Student: What surface of the target does this antibody Fv cover?

Tutor: It covers helix, strand and loop on a DUF6894 domain-containing protein from Hyphomicrobiales, where acidic side chains surround a hydrophobic patch. All structures and binding effects here are computed, not measured in a laboratory.

Student: The target sequence is: MPRYFLHIRDRDGFTEDAEGAEFEGLAQAVAAAIVGARDILAEQIEEGRPLDGDRIEICDEGGALVETVRFADIVEIKPSFRRY

The starting Fv, numbered sequentially along each chain, is: VH: EVQLVESGGGLVQPGGSLRLSCAASGFTNSRYSDHWVRQSPGKGLEWVARINSYDGTTRYADSVKGRFTISADTSKNTAYLQMNSLRAEDTAIYYCSRELINSPFGRVYWGQGTLVTVSS VL: DIQMTQSPILLSASVGDRVTITCRASQDIRKRLAWYQQRTNGSPRLLIYSADRLRSGVPSRFSGSRSGTDFTLTISSLQPEDIADYYCQQSRGHTYTFGAGTKVEIK

The two are predicted to dock like this:
């Protein structure tokens, strides 16, 4: 099974996934990244921490960037609710 | 490649003080929490304290609150546990652990432990 | 504090047996539960994170599950190298809490 590396970019840094994980294919790696991003965001909200992540970069074994999952695409806050 | 190494354990009398160090190497810049977890001889694991690397937030187990202080020097990639007013029940192997925050793969790393013995 | 009640304390089984260890949390911890293995003279090793996700490099015979506040670690076919102590750990509360541990041995 192919191995993918899910690196995390935030406002001030980069968290390398040096170990990676095996997936049936890229679609499964993307699904795992989406689930992981949701878990990260949920924990940050519950702990009152800043939501300062930008994206998960999915790289293959050769180091090529093959897909990106942006945190902004996981959650959307619509400003119109704040004016009430 | 990544490694955590505890040091500073030893024999100390009740009421004494000791400072443990956890030196990290091979880690890239990231957001993480450093933890101390202890294990008394022949017993289970007990979480002791944590510190967030990027905002300095700390938390403590009730059994050590007021006596132990966790701290970090991020420029040296090292966490510390200052242990004051030590008691016999603090006798344990002390592990440090690093939990990478914002990691989708459960990236948690452990050191080998350092022994603290509190005895007359 | 959130208490984790782990059972059994001691588990004896034969090679090839299906083994189940349970933890019950004293309150809702969502999926913030990890399972650790600790061999004699070893440091804790993460097996399962987020209740049911297998850590990379851990054999697929290990699995985790959740039903409400009840959490289960399963070893589908016990191997000799699985002789160890096992701990659950919650990470939902202000303080983290370990279960009391389960010693697994071959009979």
């Amino acid at each position: 099974m192919p191995r993918y590396f899910l690196h995390i970019r935030d406002r001030d840094g980069f968290t390398e996934d040096a170990e990676g994980a095996e997936f049936e294919g890229l679609a499964q790696a993307v699904a795992a990244a989406i689930v992981g991003a949701r878990d990260i965001l949920a924990e940050q909200i519950e702990e009152g921490r800043p939501l300062d992540g930008d994206r998960i970069e999915i790289c293959d074994e050769g180091g090529a960037l093959v897909e990106t999952v942006r945190f902004a695409d996981i959650v959307e806050i619509k400003p119109s609710f704040r004016r009430y | 490649e990544v490694q955590l190494v505890e040091s500073g354990g030893g024999l100390v009398q009740p009421g004494g003080s000791l400072r443990l160090s956890c030196a990290a190497s091979g880690f890239t810049n990231s957001r993480y929490s450093d933890h101390w977890v202890r294990q008394s001889p022949g017993k289970g694991l007990e979480w002791v304290a944590r510190i967030n690397s990027y905002d300095g937030t700390t938390r403590y187990a009730d059994s050590v609150k007021g006596r132990f202080t966790i701290s970090a020097d991020t420029s040296k990639n090292t966490a510390y546990l200052q242990m004051n007013s030590l008691r016999a029940e603090d006798t344990a192997i002390y592990y440090c652990s690093r939990e990478l925050i914002n990691s989708p793969f459960g990236r948690v790393y452990w050191g080998q432990g350092t022994l603290v013995t509190v005895s007359s | 504090d959130i208490q984790m009640t782990q059972s059994p304390i001691l588990l004896s089984a034969s090679v090839g047996d299906r083994v189940t260890i349970t933890c019950r949390a004293s309150q809702d911890i969502r999926k913030r539960l990890a399972w650790y293995q600790q061999r004699t003279n070893g440091s804790p090793r993460l097996l399962i994170y987020s209740a049911d996700r297998l850590r990379s490099g851990v054999p697929s015979r290990f699995s985790g599950s959740r039903s409400g506040t009840d959490f289960t670690l399963t070893i589908s076919s016990l191997q000799p190298e699985d002789i160890a102590d096992y701990y659950c750990q919650q990470s939902r509360g202000h303080t983290y809490t370990f279960g009391a541990g389960t010693k697994v041995e071959i009979k």

The first step changes VH threonine 28 to asparagine and VH arginine 107 to asparagine. What happens?

Tutor: Predicted affinity is about unchanged, so the starting design remains the parent. In CDR-H1, Asn28 gains a backbone hydrogen bond with target Glu16. In CDR-H3, losing Arg107 removes salt bridges to target Asp17 and Glu19 and a hydrogen bond to the Gly20 backbone. The effects may cancel.

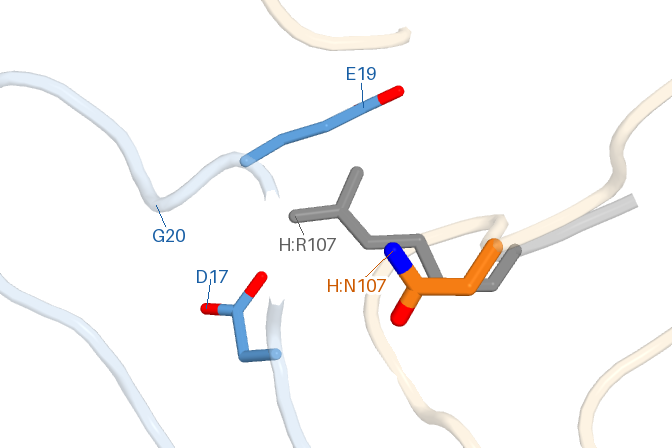
VH arginine 107 (gray) to asparagine (orange), with target Asp17, Glu19 and Gly20 (blue). Each close-up shows one of several predicted models, with close polar atoms joined by dashes; the text goes by what most predictions agree on, which may be fewer bonds.

Student: What about VH threonine 28 to asparagine alone?

Tutor: That is expected to enhance affinity, and it becomes the parent. Threonine only grazes target Phe14 and Glu16, whereas asparagine rests against both and bonds backbone to backbone with Glu16. This suggests that losing Arg107 masked the benefit before.

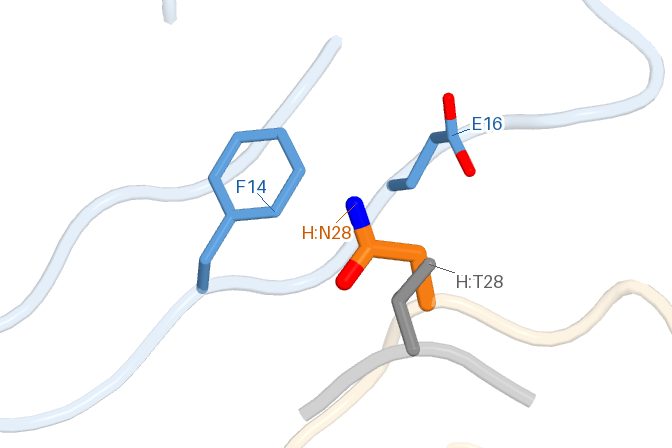
VH threonine 28 to asparagine, with target Phe14 and Glu16.

Student: And VH tyrosine 54 to lysine?

Tutor: The modelled interaction holds level, and the parent stays. This CDR-H2 tyrosine has no stable contact in the parent. Lysine reaches target Asp12, but an exposed salt bridge may barely repay the cost of shedding water.

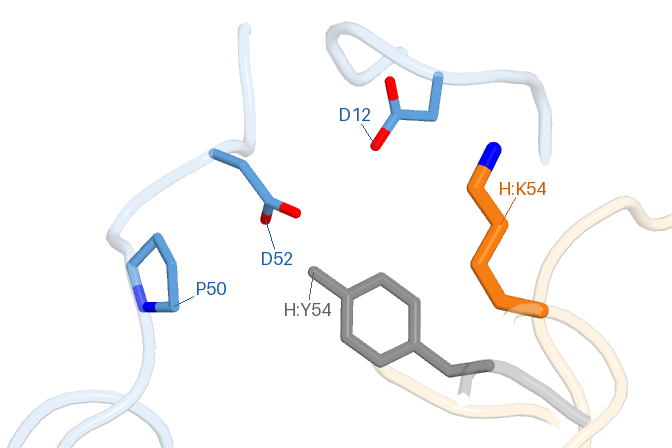
VH tyrosine 54 to lysine, with target Asp12, Pro50 and Asp52.

Student: Next come VH arginine 107 to isoleucine and VL arginine 30 to phenylalanine.

Tutor: The result is a large predicted loss. No reliable pose emerges, so the new contacts are unknown. Both arginines pair with target acids, VL Arg30 with Glu46, and hydrophobic replacements cannot supply that charge.

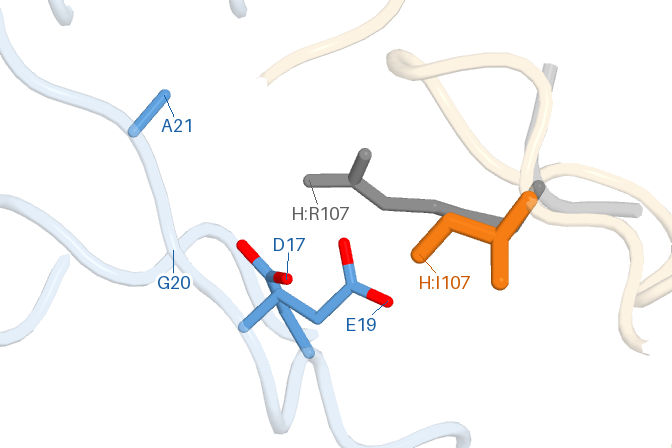
VH arginine 107 to isoleucine, with target Asp17, Glu19, Gly20 and Ala21.

Student: How does VH arginine 107 to serine fare?

Tutor: It is a poorer predicted binder. Serine makes no lasting contact, and nearby VH Tyr109 loses its hydrogen bond to target Glu19. This lone substitution suggests that the acidic loop needs arginine's reach and charge.

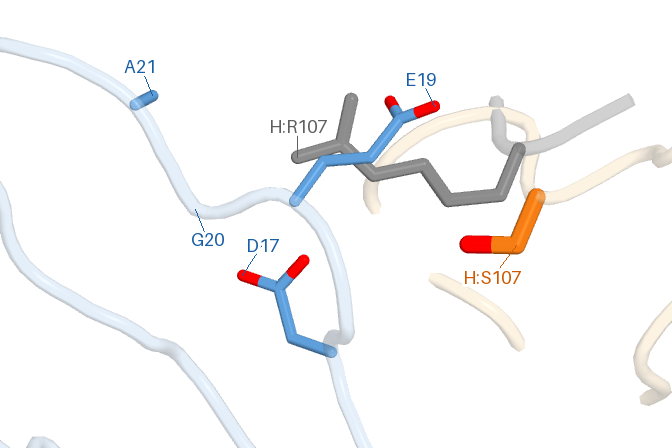
VH arginine 107 to serine, with target Asp17, Glu19, Gly20 and Ala21.

Student: And VH asparagine 102 to serine with VH arginine 107 to proline?

Tutor: The modelled interaction gets much weaker, and the pose is too uncertain to read. In the parent, Asn102 lies against target Ile40. Proline removes Arg107's charge and may distort CDR-H3, but serine's share of the loss is unknown.

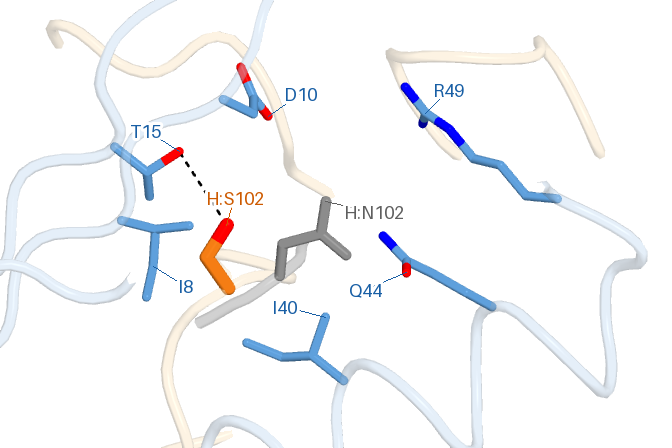
VH asparagine 102 to serine, with target Ile40, Gln44 and their neighbours.

Student: What does VH asparagine 28 to serine do?

Tutor: It is expected to reduce affinity. Serine hydrogen-bonds to target Glu16, but the backbone pairing and the packing against Phe14 and Glu16 disappear. Asparagine seems to seat this loop better than serine or threonine.

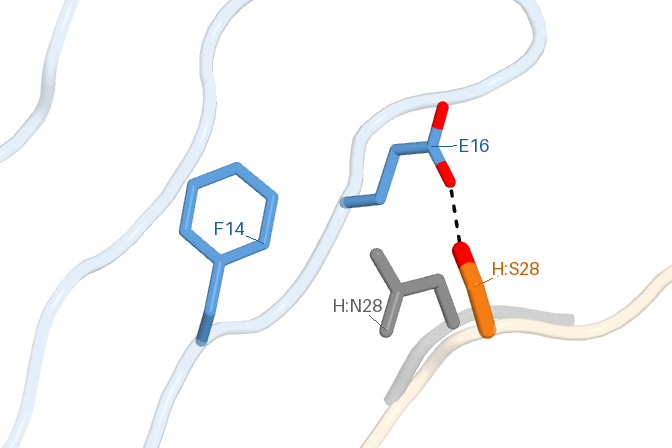
VH asparagine 28 to serine, with target Phe14 and Glu16.

Student: Suppose we change VH leucine 100 to phenylalanine and VH tyrosine 109 to asparagine.

Tutor: That gives a predicted loss, so the Asn28 design remains the parent. Phenylalanine only brushes target Thr15, where leucine packs, and Asn109 gives up tyrosine's hold on Glu19. VH Asn28 and Arg107 also lose hydrogen bonds to the target backbone, hinting at a wider shift.

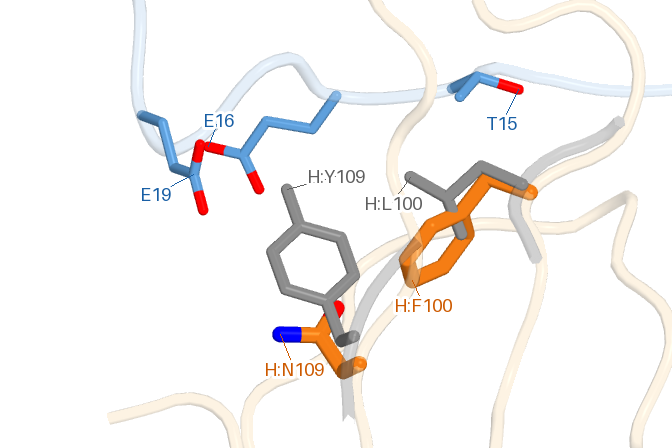
VH leucine 100 to phenylalanine and tyrosine 109 to asparagine, with target Thr15, Glu16 and Glu19.

Student: How about VH asparagine 102 to arginine and VH phenylalanine 105 to leucine?

Tutor: This is a better predicted binder, and both substitutions carry forward. Arg102 trades contact with target Ile40 for salt bridges to Asp10 and Asp52. Leu105 keeps target Leu6 but leaves Phe23 and Ala32, while VH Pro104 gains target Ile56. Charge pairing or a better fit could each be responsible.

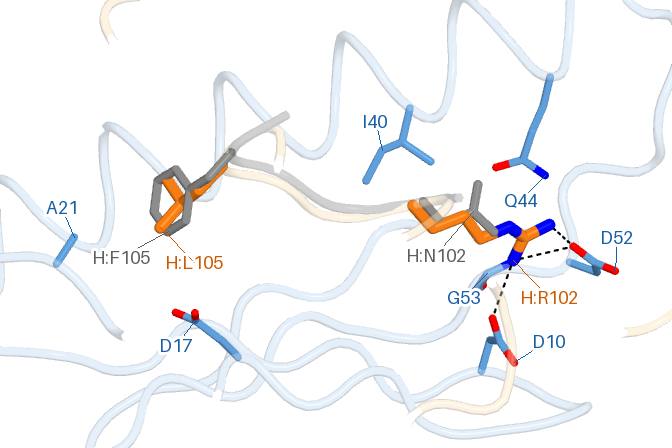
VH asparagine 102 to arginine and phenylalanine 105 to leucine, with target Asp10, Ile40, Asp52 and their neighbours.

Student: And VH leucine 100 to lysine with VL arginine 30 to asparagine?

Tutor: Predicted affinity hardly moves, and the parent stands. Lys100 swaps packing on target Thr15 for a hydrogen bond to the Glu16 backbone, while VL Asn30 loses the Glu46 salt bridge. New hydrogen bonds elsewhere, including VL Ser50 to target Asp39, may compensate.

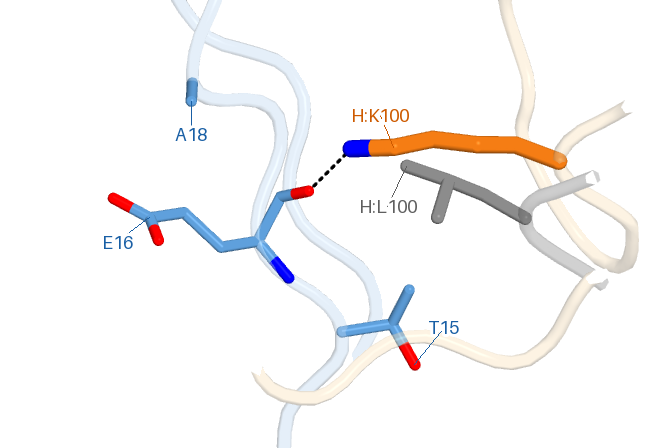
VH leucine 100 to lysine, with target Thr15, Glu16 and Ala18.

Student: What follows from VH serine 53 to alanine and VH tyrosine 54 to histidine?

Tutor: A predicted gain, making this the parent. Neither new residue touches the target steadily, and the old pair offers only tyrosine's glancing contact with target Arg49. Elsewhere, VH Arg31 gains a hydrogen bond to target Thr15 while VH Asn28 loses Glu16. The contacts don't clearly explain this outcome.

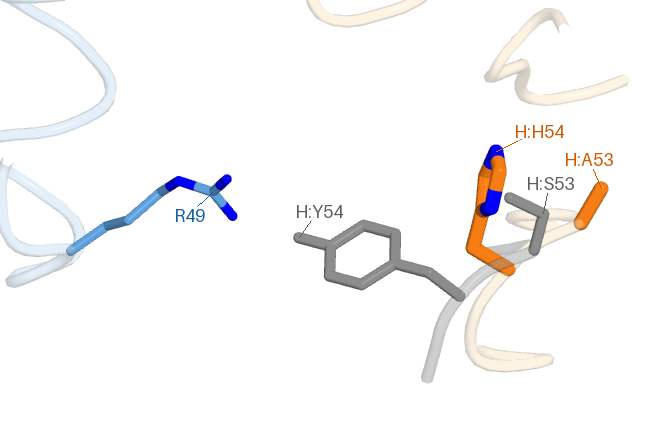
VH serine 53 to alanine and tyrosine 54 to histidine, with target Arg49.

Student: Now take VH arginine 107 to asparagine with VL arginine 53 to leucine.

Tutor: The modelled interaction gets weaker. Asn107 keeps only a hydrogen bond to target Asp17. VL Leu53 still rests on the target helix at Val35, but lacks arginine's salt bridge to Asp39 and hydrogen bond to the Ala32 backbone. Both lost charges may contribute.

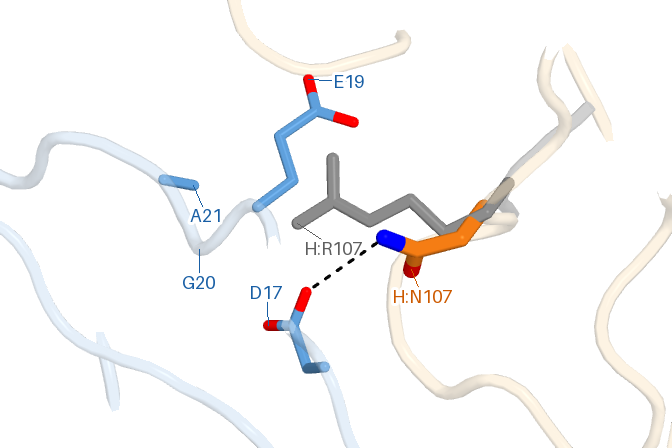
VH arginine 107 to asparagine, with target Asp17, Glu19, Gly20 and Ala21.

Student: And VH arginine 107 to glutamine with VH tyrosine 109 to arginine?

Tutor: Together they are expected to reduce affinity. Gln107 hydrogen-bonds to target Asp17, and Arg109 replaces tyrosine's hydrogen bond to Glu19 with a salt bridge. The relocated charge apparently cannot match Arg107, which engages both acids and the Gly20 backbone.

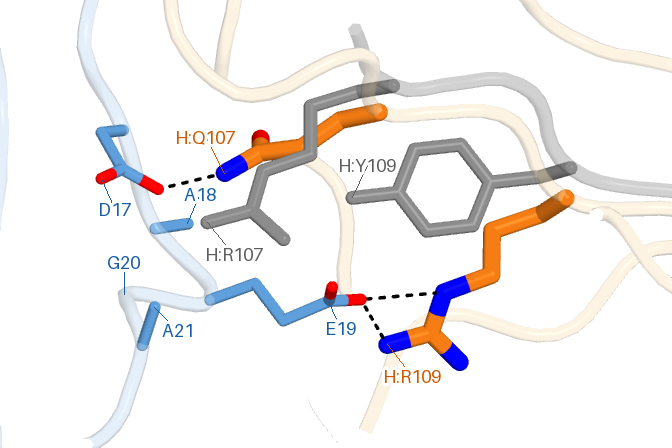
VH arginine 107 to glutamine and tyrosine 109 to arginine, with target Asp17, Glu19 and Gly20.

Student: What about VL arginine 30 to asparagine and VL arginine 55 to aspartate?

Tutor: That makes a poorer predicted binder, and the parent stays. Asn30 holds target Glu46 by a hydrogen bond instead of a salt bridge, and Asp55 loses target Glu19. Since Asn30 appeared in a neutral step, I suspect the charge reversal, though neither substitution is isolated.

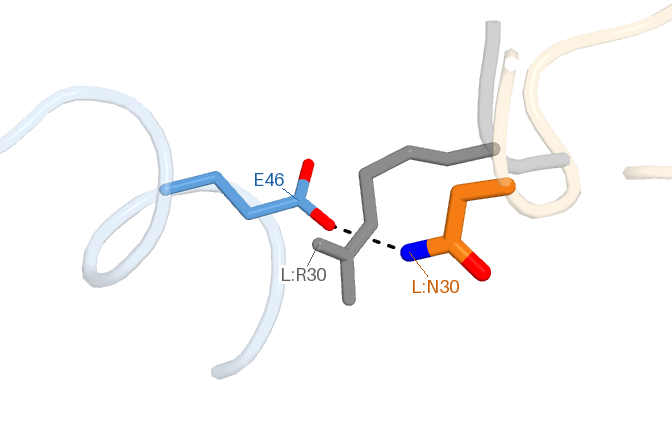
VL arginine 30 to asparagine, with target Glu46.

Student: And VH asparagine 29 to serine with VH arginine 102 to tyrosine?

Tutor: The modelled interaction gets stronger, and both are kept. Ser29 exchanges a backbone bond with target Glu16 for packing and hydrogen bonding at Thr15, while VH Asn28 regains Glu16. Tyr102 gives up salt bridges to target Asp10 and Asp54, but also removes a positive charge near Arg49. It nestles among target Ile8, Asp10, Thr15, Ile40, Gln44 and Gly53, and hydrogen-bonds to Asp52. A polar aromatic plausibly suits this mixed pocket, though the pair shares the credit.

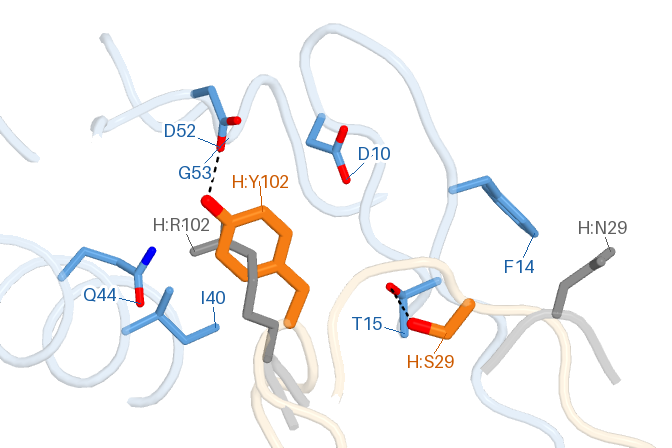
VH asparagine 29 to serine and arginine 102 to tyrosine, with target Asp10, Thr15, Ile40, Gln44 and Asp52.

Student: Which design comes out best?

Tutor: This last one, a far better predicted binder than the start, with a confidently modelled interface. It carries VH Asn28, Ser29, Ala53, His54, Tyr102 and Leu105, with VL unchanged.

Its sequence is: VH: EVQLVESGGGLVQPGGSLRLSCAASGFNSSRYSDHWVRQSPGKGLEWVARINAHDGTTRYADSVKGRFTISADTSKNTAYLQMNSLRAEDTAIYYCSRELIYSPLGRVYWGQGTLVTVSS VL: DIQMTQSPILLSASVGDRVTITCRASQDIRKRLAWYQQRTNGSPRLLIYSADRLRSGVPSRFSGSRSGTDFTLTISSLQPEDIADYYCQQSRGHTYTFGAGTKVEIK

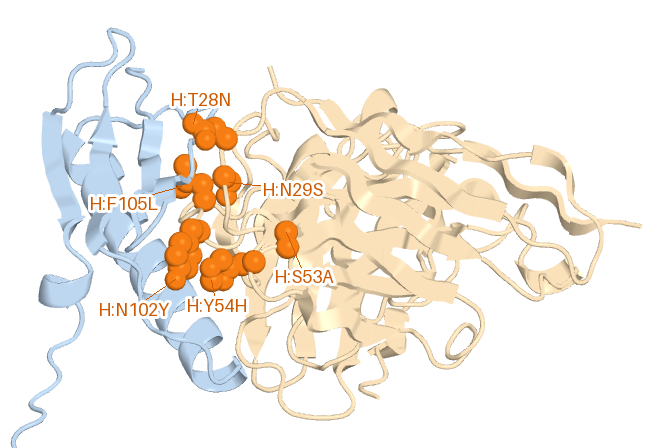
The final complex, with the target pale blue, the binder pale orange and changed side chains as orange spheres.

Student: So what does this target want from a binder?

Tutor: The predictions favor a hydrophobic centre ringed by positive charge. VH Pro104 and Leu105 cover the patch around target Leu6, with Tyr102 filling the neighbouring pocket. VH Asn28 and Ser29 supply small polar residues beside target Thr15 and Glu16. Arginine at VH 107 has the clearest support, gripping target Asp17 and Glu19, with VH Tyr109 and VL Arg55 also engaging Glu19. Basic residues at VL 30, 31, 32 and 92 meet the target's acidic helix.

The predictions argue against replacing VH Arg107, shrinking VH Asn28 to serine, or putting an acid near target Glu19. An extra salt bridge alone, as with VH Lys54, need not bring a predicted gain.